# Fitting a nanobody to a homing endonuclease protein

The target is a LAGLIDADG homing endonuclease domain-containing protein from a Gemmatimonadota bacterium. The site combines the beginning of the chain, the end of a middle helix and the helix near the C-terminus, with both hydrophobic and charged side chains on offer.

The target sequence: MPRRAPDRLAAAEATLRTCFAMSGYIRRRSATRLTTDGSTRYHKGDEVRLVVRTRAELARIRQLLALFGLRPGQPFRQVNRLVQPVYGREAVGWFKEAA

The starting binder, a 114-residue nanobody: QVQLVESGGGLVQAGGSLRLSCAASGSIADYPIAGWYRQAPGKQRELVAAITNSGITEYADSVKGRFTLSRDNAKNTVYLQMNSLKPEDTAVYYCNVGSFGRYWGQGTQVTVSS

Here is the predicted structure of the unmutated complex.
Amino acid sequence: MPRRAPDRLAAAEATLRTCFAMSGYIRRRSATRLTTDGSTRYHKGDEVRLVVRTRAELARIRQLLALFGLRPGQPFRQVNRLVQPVYGREAVGWFKEAA
Amino acid sequence: QVQLVESGGGLVQAGGSLRLSCAASGSIADYPIAGWYRQAPGKQRELVAAITNSGITEYADSVKGRFTLSRDNAKNTVYLQMNSLKPEDTAVYYCNVGSFGRYWGQGTQVTVSS
Repeated sequence: MPRRAPDRLAAAEATLRTCFAMSGYIRRRSATRLTTDGSTRYHKGDEVRLVVRTRAELARIRQLLALFGLRPGQPFRQVNRLVQPVYGREAVGWFKEAA
Repeated sequence: QVQLVESGGGLVQAGGSLRLSCAASGSIADYPIAGWYRQAPGKQRELVAAITNSGITEYADSVKGRFTLSRDNAKNTVYLQMNSLKPEDTAVYYCNVGSFGRYWGQGTQVTVSS
């Protein structure tokens, strides 16, 4: 069955959200506690973490983040995984949305 | 949660133009993607146009060259400029932000008479 156009952005979104759902997480910055509002909403320094296993997967994830204007941080290794930080309240909110 | 209000629909003759607007509650800059879908009677809802926060756009083949999508983050609004309208563009048009297929407004009717 031929793909419907425009499907590129929808497929890219699904790929990023699946990556987050399978192994991603939100890193909370505990040093920002003691705000006067007591809120559990986004705090400065919170970030999305996407987790992949190979450099090829990492490169693809970074390309998809660029399509959406999301802000990737410097990736790093953790045991047998590669971790891609994604900065900002827009990323935290977007990835936390239920698919 | 985001609330979306579409406006700008109406009745127009073939060859005419309309500009749809979508006002969102909250900051539209917090949503990496926004777009317009449409649904004609008896058909599935289809993506018409989408734009990302980086400015990347996609258009359905049937509207390329005739429709232009833009977003104005300062005004918290997404626009769809529709030119050279055809009867087959008749549909209810829905705005969407955040995630494809997740948050919808009530829709705005566009009717193009021949």

All structures and outcomes here are computational predictions, untested by experiment. Residues are numbered sequentially along each chain, without an antibody numbering scheme. Each design is made from the best one so far, the template, and compared with it. Substitutions are always in the binder, whose three binding loops are CDR1, CDR2 and CDR3.

## Around the target's L9

What does a larger aromatic ring do in CDR3? F100W replaces a phenylalanine that rests against the target's L9, A10 and E13 and hydrogen-bonds to E13 through its backbone. The design is predicted to bind worse. Tryptophan keeps the same neighbors and bonds to E13 through its side chain instead, so the contacts offer no clear explanation, though the extra bulk may fit less comfortably.

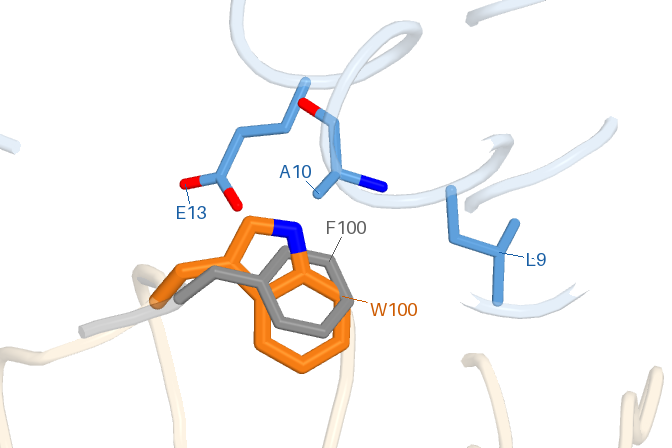
F100W beside the target's L9, A10 and E13, with the old side chain gray, the new one orange and target residues blue. Only one of the repeated predictions is pictured each time, with dashes for its possible hydrogen bonds; only those that persist from model to model count as bonds in the text.

How does tryptophan fare in CDR2? E58W removes a glutamate that lies along the target's P6, R8 and L9, hydrogen-bonds to the backbone of R8 and L9, and forms a salt bridge with R8. Predicted binding is far weaker, and the model cannot place the binder reliably. A carboxylate is well suited to accepting bonds from backbone NH groups, a job an indole ring probably cannot take over.

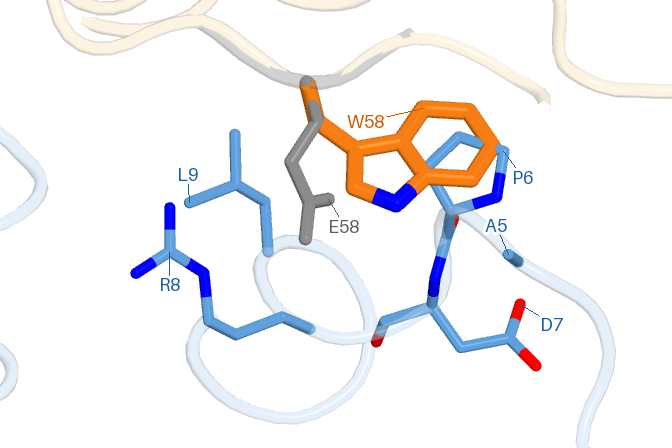
E58W overlaid on the template's pose, next to target residues A5 through L9.

Does one methyl group matter nearby? I56V shortens a CDR2 isoleucine that only grazes the target's R8, L9 and L67. This design is a better predicted binder and becomes the template. Valine settles against L67, perhaps because the shorter hydrophobic side chain fits more readily there.

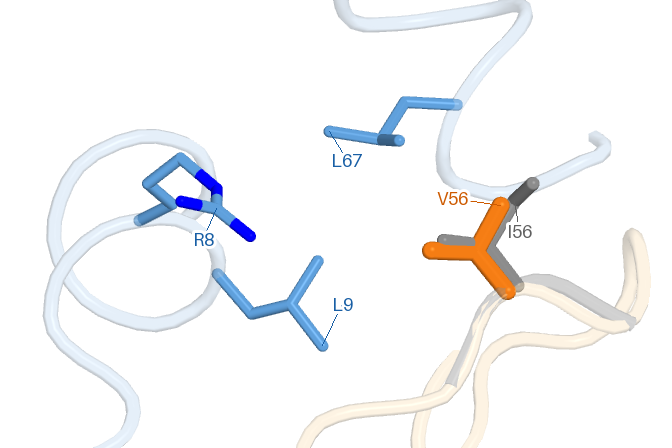
I56V with the target's R8, L9 and L67.

## The charged patch and the surface around F68

Can CDR3 carry an acid beside the target's R17? S99E replaces a serine that hydrogen-bonds to R17 and E97. The substitution is predicted to weaken binding greatly, leaving no dependable model of the complex. Although glutamate could pair with R17, the target's E13 and E97 are also close, so a longer, negative side chain may meet both crowding and repulsion.

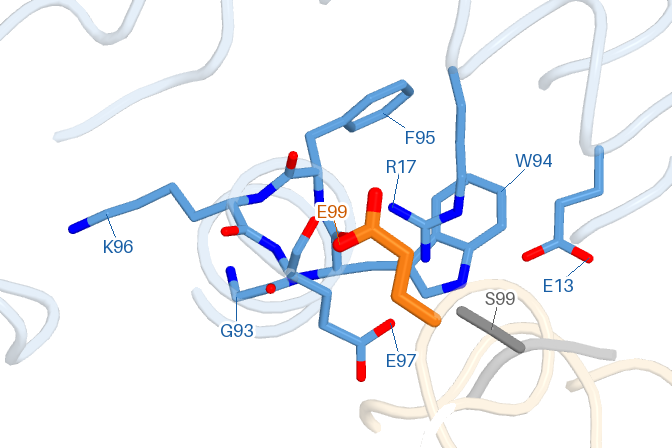
S99E overlaid on the template's pose, near the target's E13, R17, W94 and E97.

What happens when CDR1 and CDR3 change together? P32L replaces a proline lying against the target's F68, L70 and W94, while F100E replaces the ring beside L9, A10 and E13. The pair is predicted to bind more weakly. L32 keeps proline's partners, but E100 only brushes E13. The binder also loses D30's salt bridge to R89, E58's contact with P6 and G98's backbone bond to W94. An acid beside E13 is a plausible culprit, though neither substitution is tested alone.

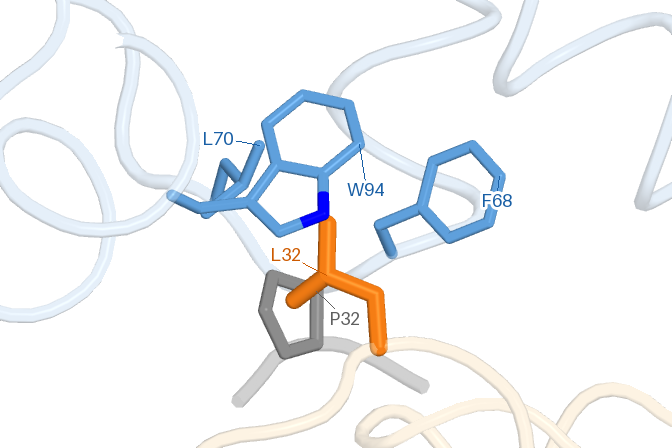
P32L against the target's F68, L70 and W94.

What if CDR2 gives up two hydroxyls? T52I and S54G replace residues that both hydrogen-bond to the backbone of the target's L67, with T52 also touching L9 and F68. The result is a much poorer predicted binder, with no settled position on the target. Neither new side chain can make those bonds, and glycine may loosen the loop, but their separate effects are unknown.

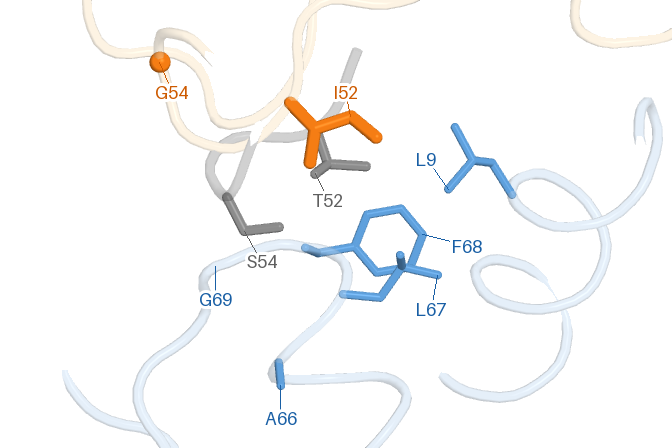
T52I and S54G beside the target's L9 and A66 through G69.

Does a charge suit the position between them? N53D changes an asparagine that makes only glancing contact with the target's F68. The design is predicted to bind far worse, and its placement is uncertain. So light a contact does not explain this. One possibility is that aspartate sits badly near the backbone carbonyls at the end of the target's helix.

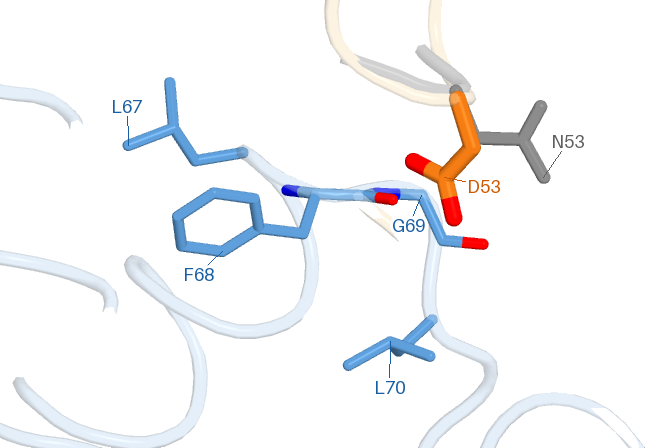
N53D overlaid on the template's pose, near target residues L67 through L70.

How do new side chains fare on either side of the target's L9? E58Y replaces the glutamate that touches P6, pairs with R8 and bonds to L9's backbone, and F100I replaces the ring against L9, A10 and E13. Together they are predicted to destabilize the complex severely, and no convincing arrangement emerges. Losing the carboxylate could be enough, given E58W, so this says little about isoleucine at 100.

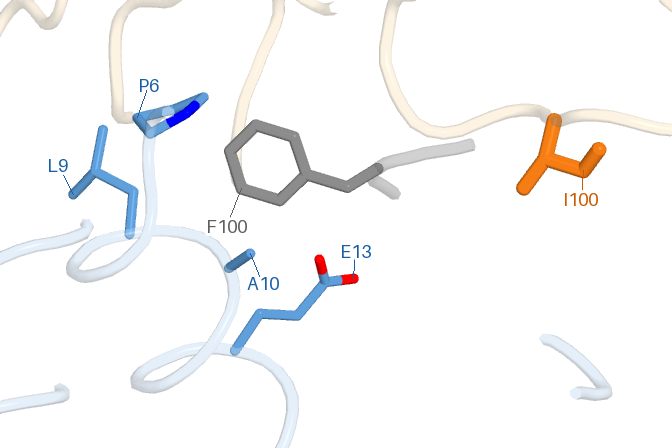
F100I overlaid on the template's pose, with the target's P6, L9, A10 and E13.

Can CDR1 take an acid at position 33? I33D replaces an isoleucine that leans on the target's E13 and F68. Predicted binding becomes much weaker, with no trustworthy docking. Aspartate would remove hydrophobic cover from F68 and bring a negative charge near E13, both of which are likely to be costly.

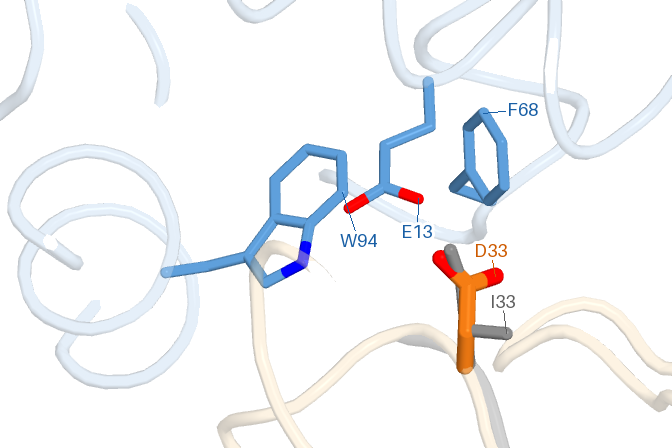
I33D overlaid on the template's pose, among the target's E13, F68 and W94.

What does the hydroxyl at 54 contribute by itself? S54A removes the CDR2 serine's hydrogen bond to the backbone of the target's L67. The design is predicted to bind more tightly and is carried forward. Alanine makes only faint contact with A66 through G69, so the contacts do not account for the gain. The serine bond appears dispensable, which shifts suspicion for the earlier paired loss toward T52I or the glycine.

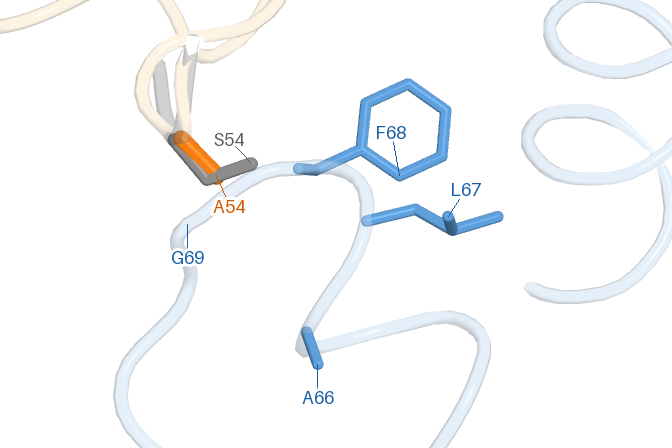
S54A beside target residues A66 through G69.

## The loops facing W94

How does CDR3 respond to a different backbone? G98P replaces a glycine whose backbone bonds to the target's W94, and S99G removes a serine now bonding to E13 and R17. The design is a far poorer predicted binder, and the model finds no clear way to seat it. Proline restricts backbone angles and lacks an NH, while glycine adds flexibility, so either could disturb the loop's shape.

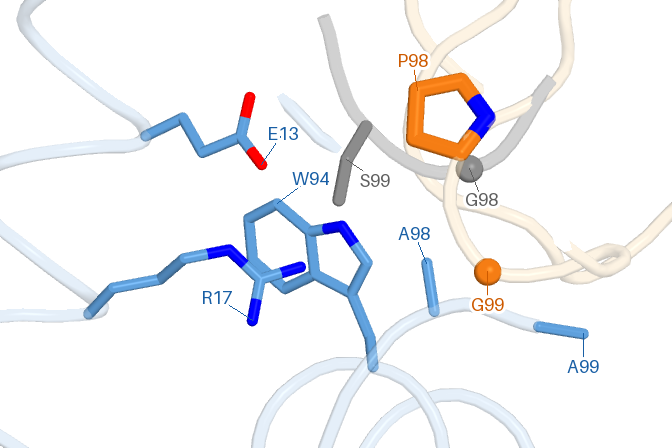
G98P and S99G overlaid on the template's pose, near the target's E13, R17 and W94.

What about aliphatic side chains at both 32 and 100? P32I replaces the proline against the target's F68, L70 and W94, and F100L replaces the ring against L9, A10 and E13. The pair is predicted to strengthen binding, and both substitutions enter the template.

I32 keeps proline's partners and also reaches E90. L100 touches L9 and A10 and makes a backbone bond to E13. Elsewhere in the binder, G98 gains a backbone bond to R17, S99 loses its bonds to E13 and R17, and R102 comes near the like-charged R17. A closer hydrophobic fit may be responsible, but the gain belongs to the pair.

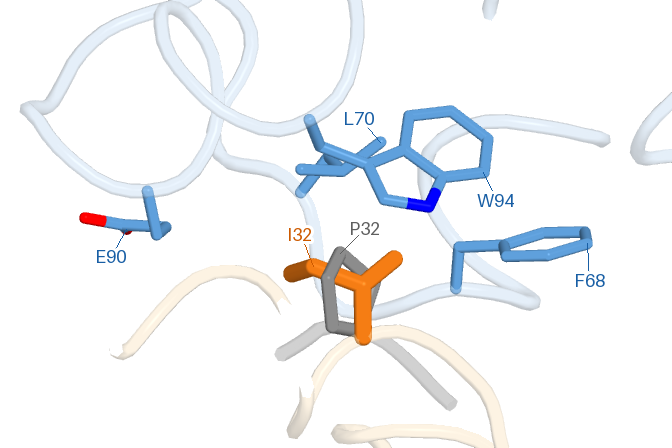
P32I with the target's F68, L70, E90 and W94.

## CDR2 along P6 to L9 and L67

Can position 58 take the opposite charge? E58R replaces a glutamate that now runs along the target's P6 through L9 and bonds to the backbone of D7, R8 and L9. This is predicted to weaken binding drastically, and the binder's location becomes unclear. Arginine cannot accept those bonds and may repel R8. As with the aromatic replacements, the missing carboxylate is the likely problem.

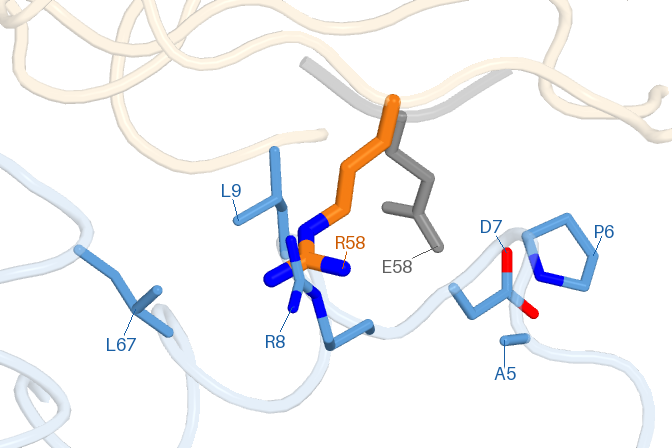
E58R overlaid on the template's pose, with the target's A5 through L9 and L67.

What follows from restoring isoleucine at 56 alongside a CDR1 change? V56I lengthens the valine touching the target's L67, and I28K replaces a residue with no consistent target contact. Predicted binding is essentially unchanged, so the template stays. I56 touches L67 and K28 finds no lasting partner, while the binder's E58 gains contact with A5 but loses its D7 contact and R8 backbone bond. Valine's earlier advantage may depend on its surroundings, or I28K may offset its loss.

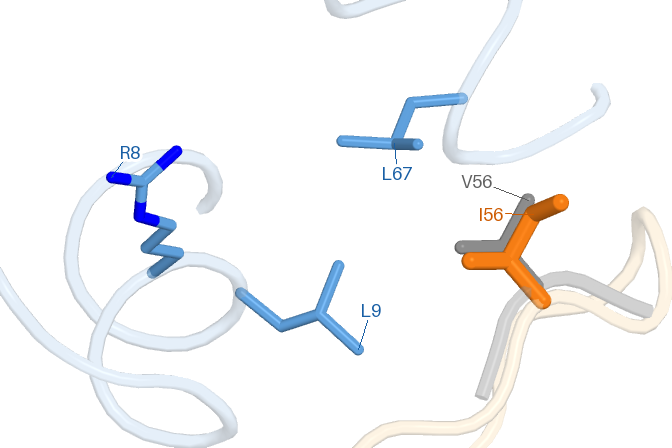
V56I near the target's R8, L9 and L67.

How much room is there at 52? T52W replaces the threonine that nestles among the target's L9, L67 and F68 and bonds to L67's backbone. The design is predicted to bind much more weakly and has no well-defined place on the target. Tryptophan removes the hydroxyl and is probably too large for this space.

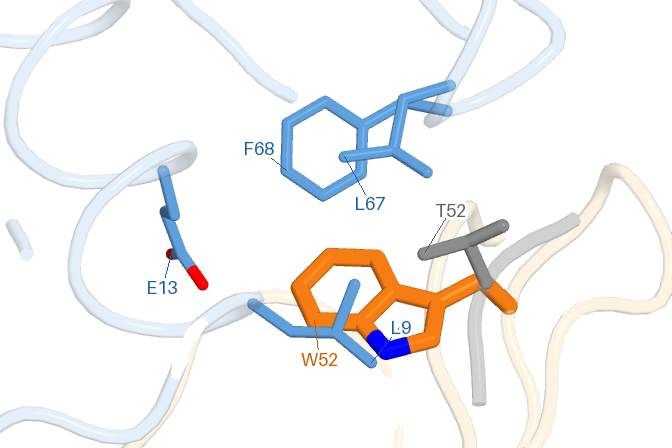
T52W among the target's L9, E13, L67 and F68.

## CDR3 beside E13 and R17

Does a positive charge suit the neighborhood of the target's E13? L100K replaces the leucine that touches L9 and A10 and bonds to E13 through its backbone. It comes with A50V, at a CDR2 alanine that also touches L9. The combination is a poorer predicted binder.

K100 lies against the target's A99 instead, and V50 only skims L9. The binder's G98 loses its bonds to R17 and W94 and E58 loses its D7 contact, although S99 regains a bond to E13 and framework D61 reaches R4. This suggests a shifted binder with less grip on L9, which either substitution could cause.

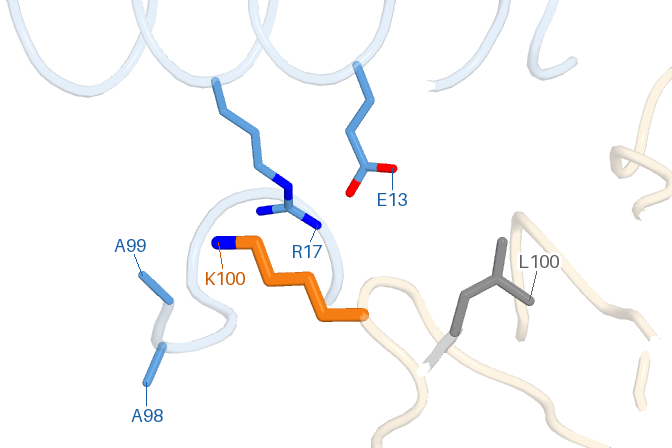
L100K near the target's E13, R17, A98 and A99, with the old binder overlaid on the new pose.

Would a neutral amide suit position 99? S99N replaces a serine that now has only slight contact with the target's E13 and R17. It is predicted to destabilize the complex. Yet N99 bonds to R17 and the backbone of A98, and the binder's R102 moves away from R17. These apparently helpful changes leave the result unexplained, though a preference for a small side chain would also fit S99E.

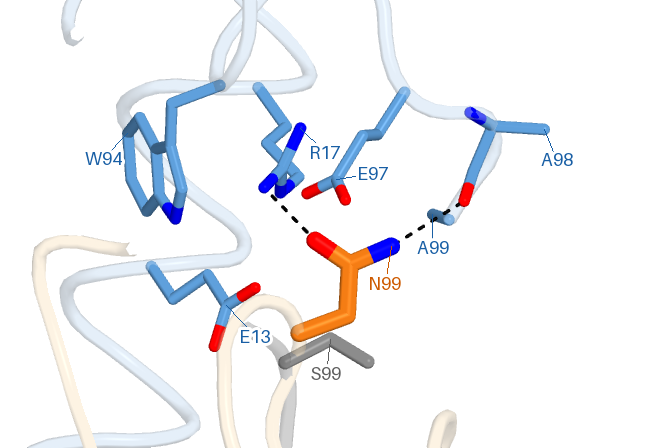
S99N with the target's E13, R17, E97 and A98.

What happens with a shape mimic at 52 and one less charge in CDR3? T52V swaps a methyl for the hydroxyl of the threonine that touches the target's L9, L67 and F68 and bonds to L67's backbone. R102S removes the arginine near R17. The design is predicted to bind far worse. V52 retains L9 and F68 but loses L67 entirely, S102 has no regular partner, and the binder's I33 gains contact with E13. R102S may contribute, but the missing hydroxyl is common to every replacement tried at 52.

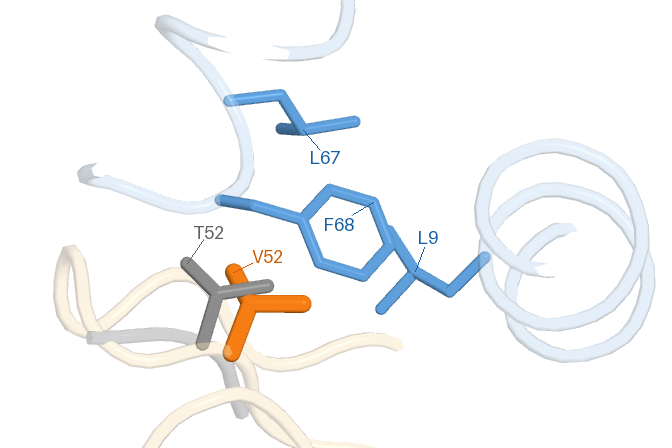
T52V beside the target's L9, L67 and F68.

## What this target wants from a binder

The best design carries P32I, S54A, I56V and F100L. It is predicted to bind far better than the starting nanobody, with a confidently modelled interface.

Its sequence: QVQLVESGGGLVQAGGSLRLSCAASGSIADYIIAGWYRQAPGKQRELVAAITNAGVTEYADSVKGRFTLSRDNAKNTVYLQMNSLKPEDTAVYYCNVGSLGRYWGQGTQVTVSS

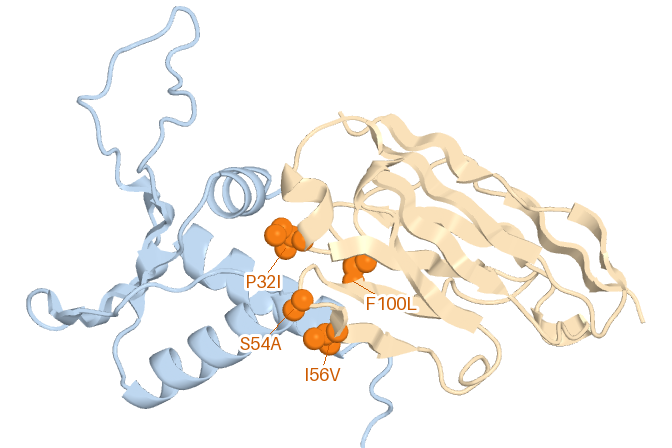
The whole final complex, with the target pale blue, the binder pale orange and side chains that differ from the start as orange spheres.

The predictions favor polar anchors in CDR2 that grip the target's backbone: glutamate at 58 for D7 through L9, and threonine at 52 for L67. Around them, they favor modest hydrophobic side chains. The binder's I32 covers F68, L70 and W94, I33 meets F68, and A50 and L100 meet L9, though I32 and L100 are supported only as a pair. Alanine suits 54, and valine or possibly isoleucine suits 56, against L67. In CDR3, the predictions favor keeping G98, whose backbone bonds to R17 and W94, with a small serine beside it.

They argue against tryptophan at 52, 58 or 100, arginine at 58, and acids at 33, 53 or 99. Charges at 100 also look unpromising, though they appear only in paired substitutions. Finally, a hydrogen bond is not automatically a gain here: predicted binding improves when position 54 loses its bond and worsens when position 99 acquires new ones.